The target is a response regulator from Pseudomonas aeruginosa, possibly just one domain of it, and the binder is a nanobody (VHH).

Target sequence: TTANIWIPAVPRTPESARTGNGATPQAPSESERVRLSCRVLVVDDDPLVLNNTAAMLEDLGCSVLKADSGSLALEILTATPELDILLTDQAMPRMNGSQLVERVMAQGRPLKMALATGFAEKIEGAAAQLPKLAKPFGQEELYLFLTGTLQAG

Starting nanobody: QVQLQESGGGLVQAGGSLRLSCAASGSISSILFMGWYRQAPGKEREFVAGISIDGTTYYADSVKGRFTISRDNAKNTVYLQMNSLKPEDTAVYYCAVWAVLPSGGRLKFPPNRAYWGQGTQVTVSS

Predicted starting complex, target first:
């Protein structure tokens, strides 16, 4: 928490986020889905939600690490430079999702971030403009969220 | 898509001051965080200072009280005022910004990530 400790810097060339297919979507069935290869850190202090979200991501093809707190998430991020996506709950005790994402932004690494938010939650600061996945969500919504990445240009 | 232009580096005597600037341009929806990092020869790049879109600032302990970060959101520019410079502040200073790219509302998960400048040399002579 003192300044020089919240390194690591990522000195290497940033990796691009995976782009989705170009087709205008109807959500594909499970048999029609493109299998994902994203490396995702999921953060949620509710163990049922955390485990269920991780299971859905794994079923979609992702490699998933789990954290039940913002503090553990930061430890995992320090140890794991190869992550592609941080998906964090907003409402968590001690360090909420907004606070977590601001600390991750200061790391400067090529990591896409999104918040999982409840219906009435207000988000301020830098996190207010991050992409948001509305809770509750199922596997279809999660798939569409992840594959709806920005088209080039 | 996002280009960063650092400026303001140079040679300065110990005890002196420099002001770094970094302007972000290109196709940008918003800049959520802007920061300065430095890398001395043979050392890893380290965080120096950062500022979020809401104005919250962050400083490495080694520069607190000597450096001040600020941003001009209208110009997408971040500044680092460096006072009381020491020889150990000698490094290449890099700007980085965390930007969200425009999607025209079509994407639920638009690209958001850090972008880096090419660096500007700061040399503090004793």
């Amino acid at each position: 928490t003192t300044a020089n400790i919240w390194i690591p810097a990522v000195p290497r060339t940033p990796e691009s986020a995976r782009t989705g297919n170009g087709a205008t979507p109807q959500a594909p069935s499970e048999s029609e889905r493109v299998r994902l290869s994203c490396r995702v850190l999921v953060v949620d202090d509710d163990p049922l939600v955390l485990n269920n979200t991780a299971a859905m991501l794994e079923d979609l093809g992702c490699s998933v690490l789990k954290a039940d707190s913002g503090s553990l998430a930061l430890e995992i991020l320090t140890a794991t430079p190869e992550l592609d996506i941080l998906l964090t709950d907003q409402a968590m005790p001690r360090m909420n999702g907004s606070q977590l994402v601001e600390r991750v932004m200061a790391q400067g690494r090529p990591l896409k971030m999104a918040l999982a938010t409840g219906f009435a939650e207000k988000i301020e600061g830098a996190a207010a403009q991050l992409p948001k996945l509305a809770k509750p969500f199922g596997q279809e919504e999660l798939y569409l969220f992840l594959t709806g990445t920005l088209q080039a240009g | 898509q996002v280009q960063l232009q650092e400026s303001g580096g140079g040679l300065v005597q110990a005890g002196g001051s420099l002001r770094l600037s970094c302007a972000a341009s290109g196709s940008i929806s918003s800049i959520l965080f802007m920061g300065w990092y430095r890398q001395a020869p043979g050392k890893e790049r380290e965080f120096v200072a950062g500022i979020s879109i809401d104005g919250t600032t962050y400083y490495a302990d080694s520069v607190k009280g000597r450096f001040t970060i600020s941003r001009d959101n209208a110009k997408n520019t971040v500044y680092l005022q460096m006072n009381s410079l020491k020889p150990e502040d000698t490094a290449v200073y890099y700007c980085a910004v965390w930007a969200v790219l425009p999607s025209g509302g079509r994407l639920k998960f638009p690209p958001n990530r850090a972008y880096w400048g090419q660096g500007t040399q700061v040399t503090v002579s004793s």

Numbering runs sequentially along each chain, not by an antibody scheme. The site covers the target helix carrying E102, M105 and A106, the following stretch through M113, and patches around P131 and F145. The structures are models, and computation alone decides whether a change helps, hurts or leaves binding as it is. Each mutant is compared with the reference, the best design so far, initially the starting nanobody.

The first replacement is L107->P in CDR3, where leucine rests against target G148 and T149. The binder with this proline is predicted to be a far weaker hit than the reference. It has no reliable docked position, so explanations are inferences: proline shortens the hydrophobic reach and may bend the loop unfavorably.

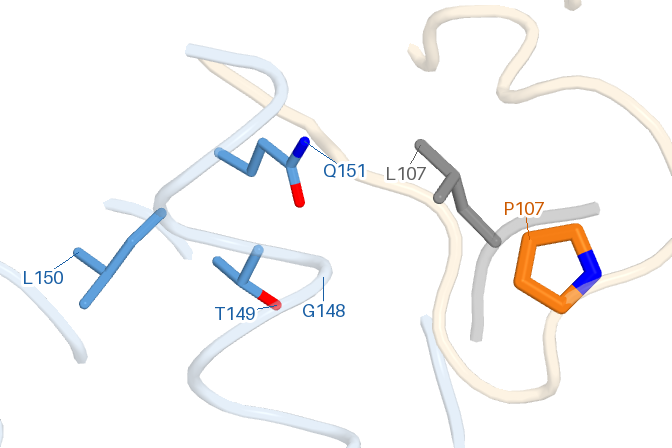
L107->P near target G148 and T149, with the old side chain gray, the new one orange and target residues blue. In every panel, a dashed line is a polar contact in that particular model; a bond that most other predictions lack is treated as absent in the text.

Next come P111->N, N112->Y and R113->Q, all in CDR3. Binder P111 grazes target K112, while N112 lies against it and hydrogen-bonds to the target's M113 backbone. R113 brushes target P14, E15, P110 and L111. The predicted consequence is greatly weakened binding. No convincing complex emerges, and the three effects cannot be separated here.

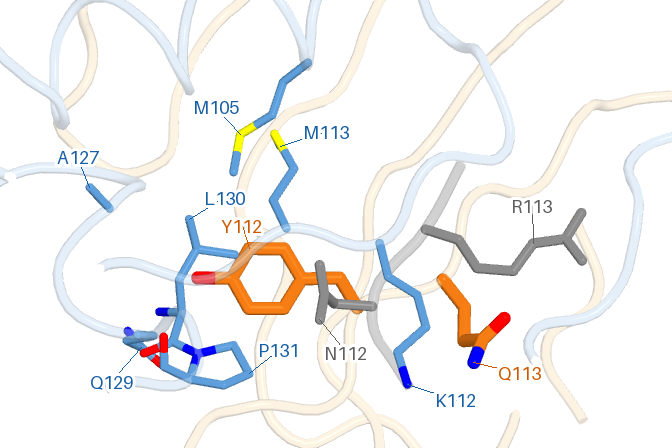
N112->Y and R113->Q overlaid on the reference pose, near target K112, M113 and L130.

Another mutant combines S30->V in CDR1 with S52->Q and Y58->V in CDR2. The serines only skim target Q129 and A126, respectively, while Y58 hydrogen-bonds to target E102. Much weaker binding is computed, with no settled pose. Valine cannot make the tyrosine's hydrogen bond, which is one possible cause.

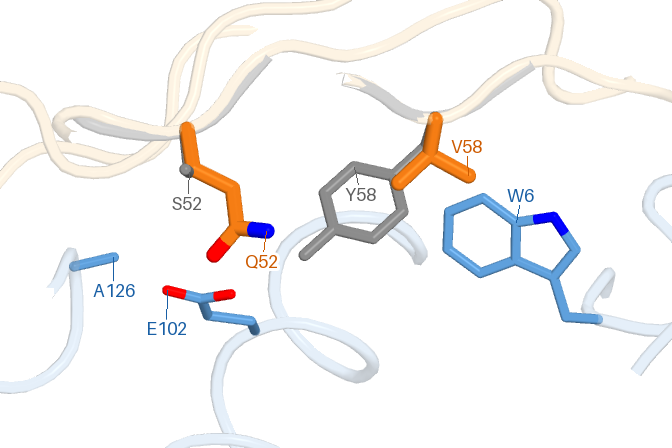
S52->Q and Y58->V overlaid on the reference pose, near target E102 and A126.

R113->Q is now tried alone, replacing the arginine that lightly touches target E15 and its surroundings. When it enters the reference, predicted binding declines sharply and the placement becomes uncertain. Such faint contacts hardly explain this, though attraction to E15 or support for the loop may matter. This replacement could by itself account for the earlier CDR3 triple's result.

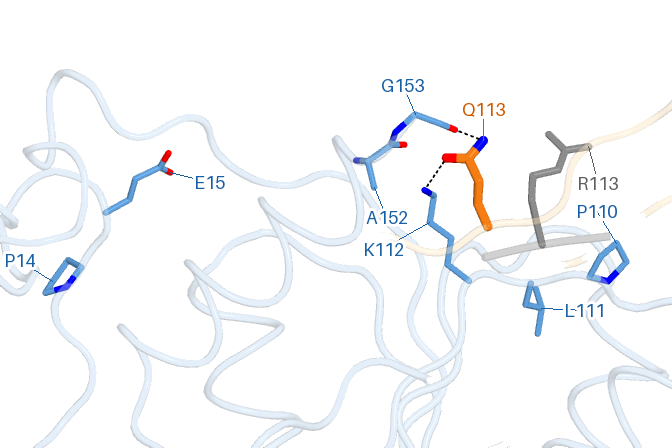
R113->Q near target P14, E15, P110 and L111.

S30->T, S52->R and L107->A replace the serines skimming target Q129 and A126 and the leucine on target G148 and T149. The modelled interaction suffers badly, leaving no trustworthy pose. As with proline, shortening 107 may cost packing, but a bulky arginine at 52 could equally be responsible.

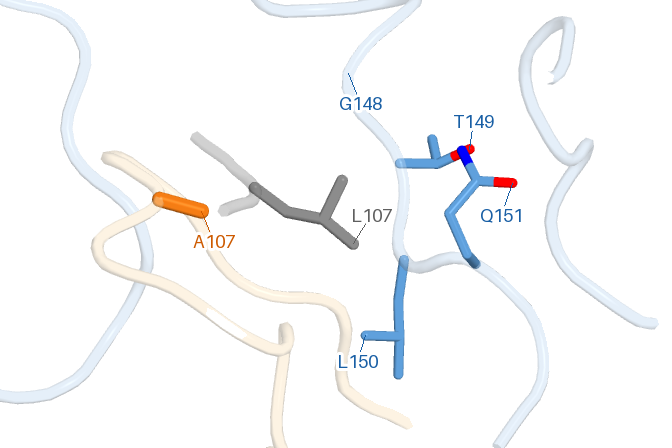
L107->A overlaid on the reference pose, near target G148 and T149.

D54->I changes a CDR2 aspartate that sits against target G125. Predicted affinity is greatly diminished versus the reference. The model cannot place this mutant confidently; perhaps a branched hydrophobic side chain fits poorly so close to the target backbone.

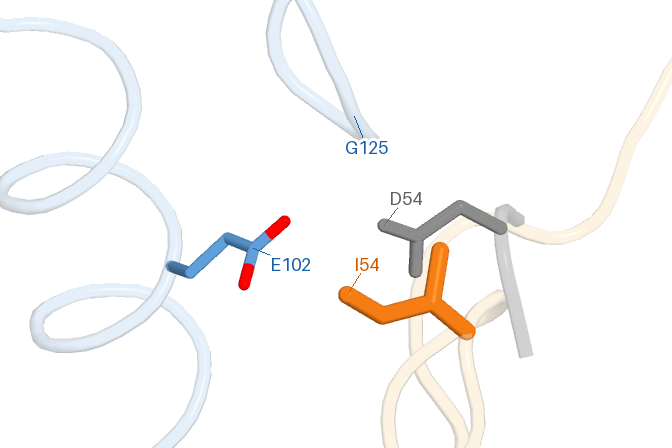
D54->I near target E102 and G125.

S52->D puts an acid in place of the serine just touching target A126. This binder is predicted to be a much weaker hit, without a dependable pose. Target E102 is nearby, so charge repulsion is plausible, but the poor results with glutamine and arginine would also fit a simple lack of room.

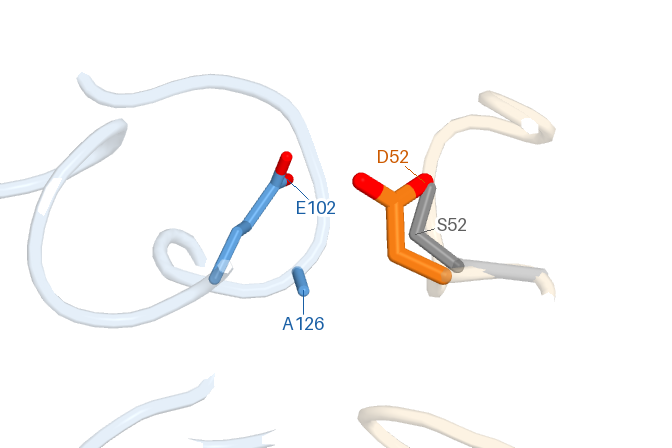
S52->D overlaid on the reference pose, near target E102 and A126.

L32->S, Y59->V and A114->F span all three CDRs. Binder L32 nestles against target M105, Q129 and L130, Y59 has no lasting contact, and A114 meets target G108. The computed consequence is severely weakened binding, with no clear docking. Losing the leucine's hydrophobic packing is a reasonable suspect, although neither companion is cleared.

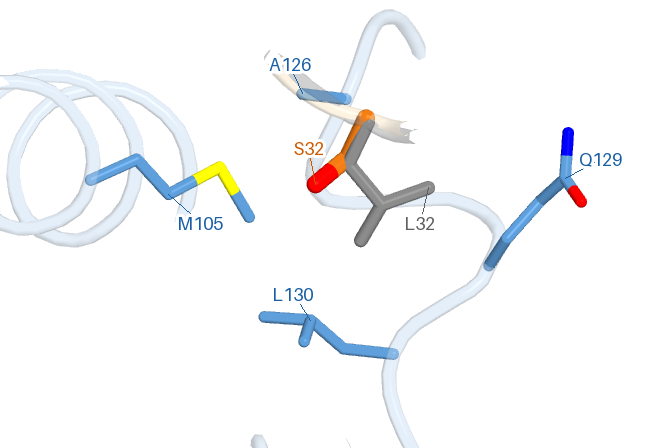
L32->S overlaid on the reference pose, near target M105, Q129 and L130.

With S52->N, R106->T and N112->M, the binder changes the serine beside target A126, a CDR3 arginine without steady contacts, and the asparagine bonded to the target's M113 backbone. Computed binding is far weaker, and the complex is poorly defined. Methionine lacks asparagine's polar group, but position 52 also grows again, so the cause is ambiguous.

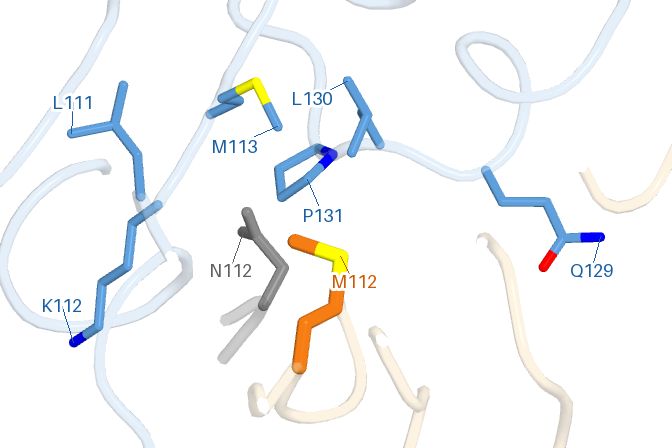
N112->M near target K112, M113 and L130.

F109->A removes a CDR3 ring that contacts target I85, K112, M113, A114, P131, F145 and L146. Once it is introduced, predicted binding drops steeply and no credible pose remains. The ring probably anchors the loop in this largely hydrophobic patch, which a methyl group cannot fill.

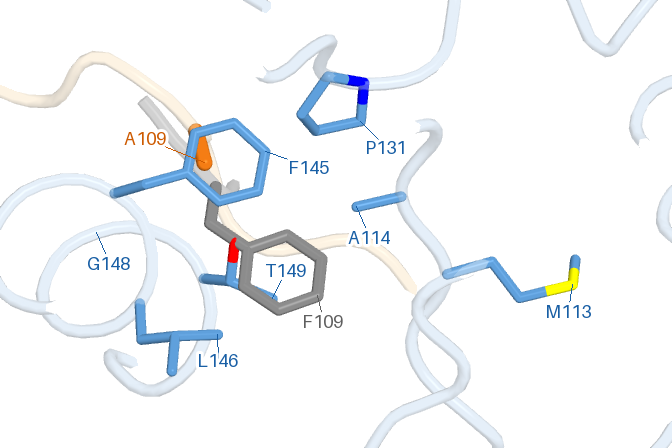
F109->A near target M113, P131, F145 and L146.

D54->S, F109->Y and N112->Y together replace the aspartate on target G125, that same ring, and the asparagine at target K112 and M113. The predicted interaction benefits greatly, and this mutant becomes the reference.

The pose shifts. Binder Y109 lies against target L130, P131, K132 and T149 and hydrogen-bonds to the K132 backbone. Y112 retains a bond to the target's M113 backbone and adds packing on L130. S54 only brushes target E102 and G125, while binder S52 gains a hydrogen bond to E102 and I53 settles against G125. Binder L32, K108 and P110 lose contacts with target L130, F145 and P131, respectively. Tyrosine plausibly suits a surface that mixes hydrophobic side chains with accessible backbone, but no single replacement can take the credit.

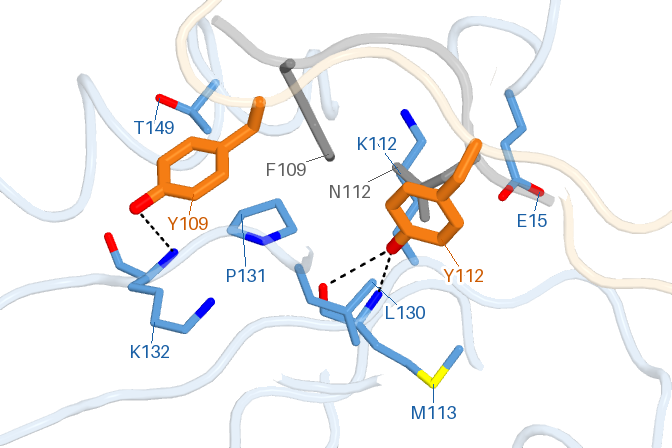
F109->Y and N112->Y near target M113, L130, P131 and K132, with the old binder overlaid on the new pose.

On this background come I53->L, Y109->E and R113->Y. Binder I53 contacts target G125 and A126, Y109 covers the patch around target P131, and R113 now has no steady partner. Predicted affinity falls far below the reference, with no reliable pose. Glutamate is probably a poor substitute for a ring on this patch, though the other replacements may contribute.

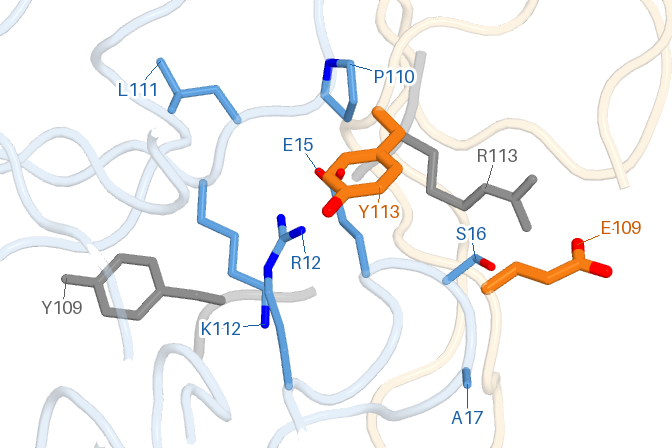
Y109->E and R113->Y overlaid on the reference pose, with target E15, P110 and K112.

F33->N, S52->K and Y109->R replace the CDR1 ring on target M105 and A106, the serine bonded to target E102, and the tyrosine at target P131. The resulting binder is predicted to be a far weaker hit, and its docking is unresolved. Two aromatic contacts are at stake, and any attraction between lysine and E102 apparently fails to compensate.

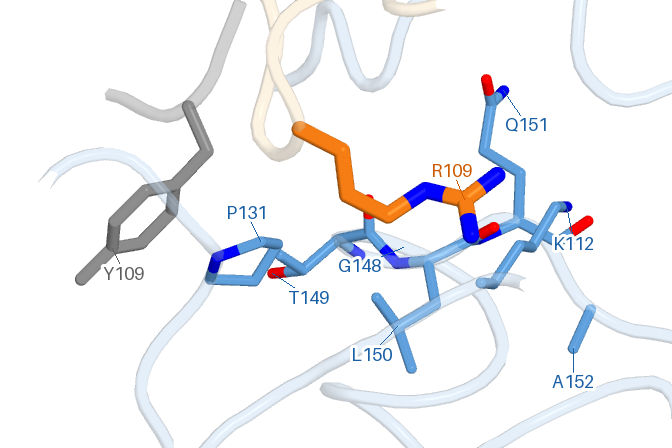
Y109->R overlaid on the reference pose, near target K112, P131 and T149.

S29->R in CDR1, with S103->T and P111->N in CDR3, changes three residues that lack steady target contacts in the reference. The predicted consequence is strengthened binding, so all three are carried into a new reference. R29 and T103 still make no lasting contact, and N111 just reaches target A152 and G153. Binder Y109 exchanges target L130 for F145 and G148, and binder P110 regains target P131. Removing a proline may let the loop settle better, but the direct contacts explain little and the replacements are not separated.

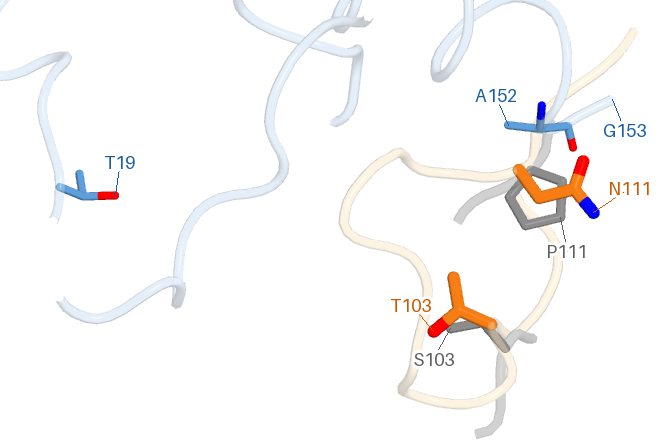
P111->N and S103->T, with target T19, A152 and G153.

S30->T, Y58->Q and Y112->L each alter a hydrogen-bonding residue. Binder S30 bonds to target Q129, and Y58 bonds to target E102 while leaning on E102 and R103. Y112 bonds to target K112 and the M113 backbone, and packs against K112, L130 and P131. Much weaker binding is computed, without a convincing pose. Neither glutamine nor leucine offers tyrosine's combination of ring and hydroxyl, which may be the reason.

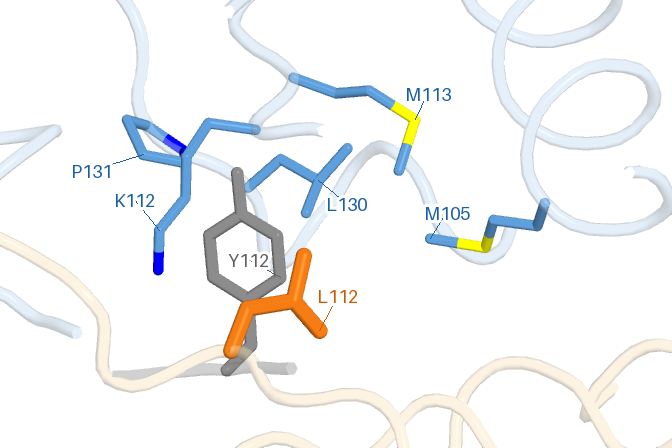
Y112->L overlaid on the reference pose, near target K112, M113, L130 and P131.

A114->L enlarges a CDR3 alanine that has no steady target contact in the current reference. When it is introduced, predicted binding improves, and the replacement is kept. The leucine reaches target G108, R109 and P110, probably covering loop surface that alanine is too short to touch. The earlier phenylalanine here came with two other replacements and a different pose, so it sets no clear size limit.

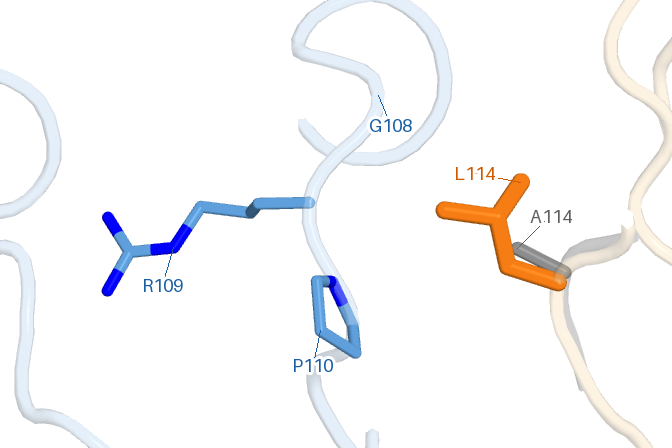
A114->L near target G108, R109 and P110.

That mutant is the best overall, with a confidently modelled interface and far better predicted binding than the start. It carries S29->R, D54->S, S103->T, F109->Y, P111->N, N112->Y and A114->L.

Final sequence: QVQLQESGGGLVQAGGSLRLSCAASGSIRSILFMGWYRQAPGKEREFVAGISISGTTYYADSVKGRFTISRDNAKNTVYLQMNSLKPEDTAVYYCAVWAVLPTGGRLKYPNYRLYWGQGTQVTVSS

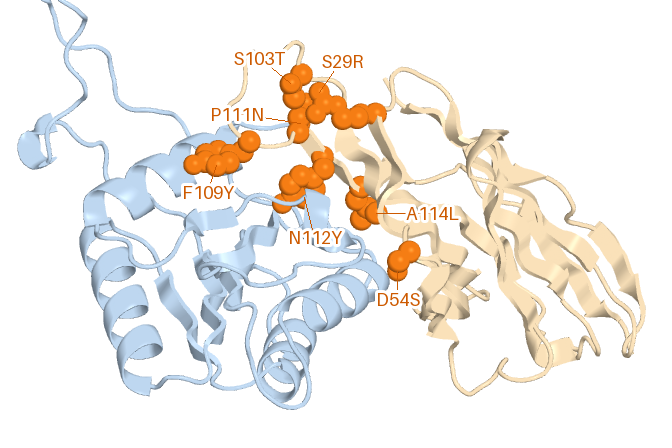
The final complex, with the target pale blue, the binder pale orange and side chains that differ from the start as orange spheres.

For this target, the predictions favor hydrophobic cover over M105 and A106, supplied by binder L32, F33, Y37, F47 and W98, with Y37 and W98 also bonding to the backbone. They favor hydroxyl partners for target E102 and Q129, from binder S52, Y58 and S30. In CDR3, the preferred arrangement has tyrosine at 109 against target P131 and F145, tyrosine at 112 reaching the target's M113 backbone, and leucine at 114 on the G108 to P110 loop. Small, polar serine at binder 54 and asparagine at 111 belong to the favored combinations, though neither is tested alone.

Single replacements argue against proline at binder 107, isoleucine at 54, aspartate at 52, alanine at 109 and glutamine at 113, all on the starting background. Combined mutants suggest, less firmly, avoiding larger residues at 52, charges at 109, and loss of the rings at 33, 58 and 112.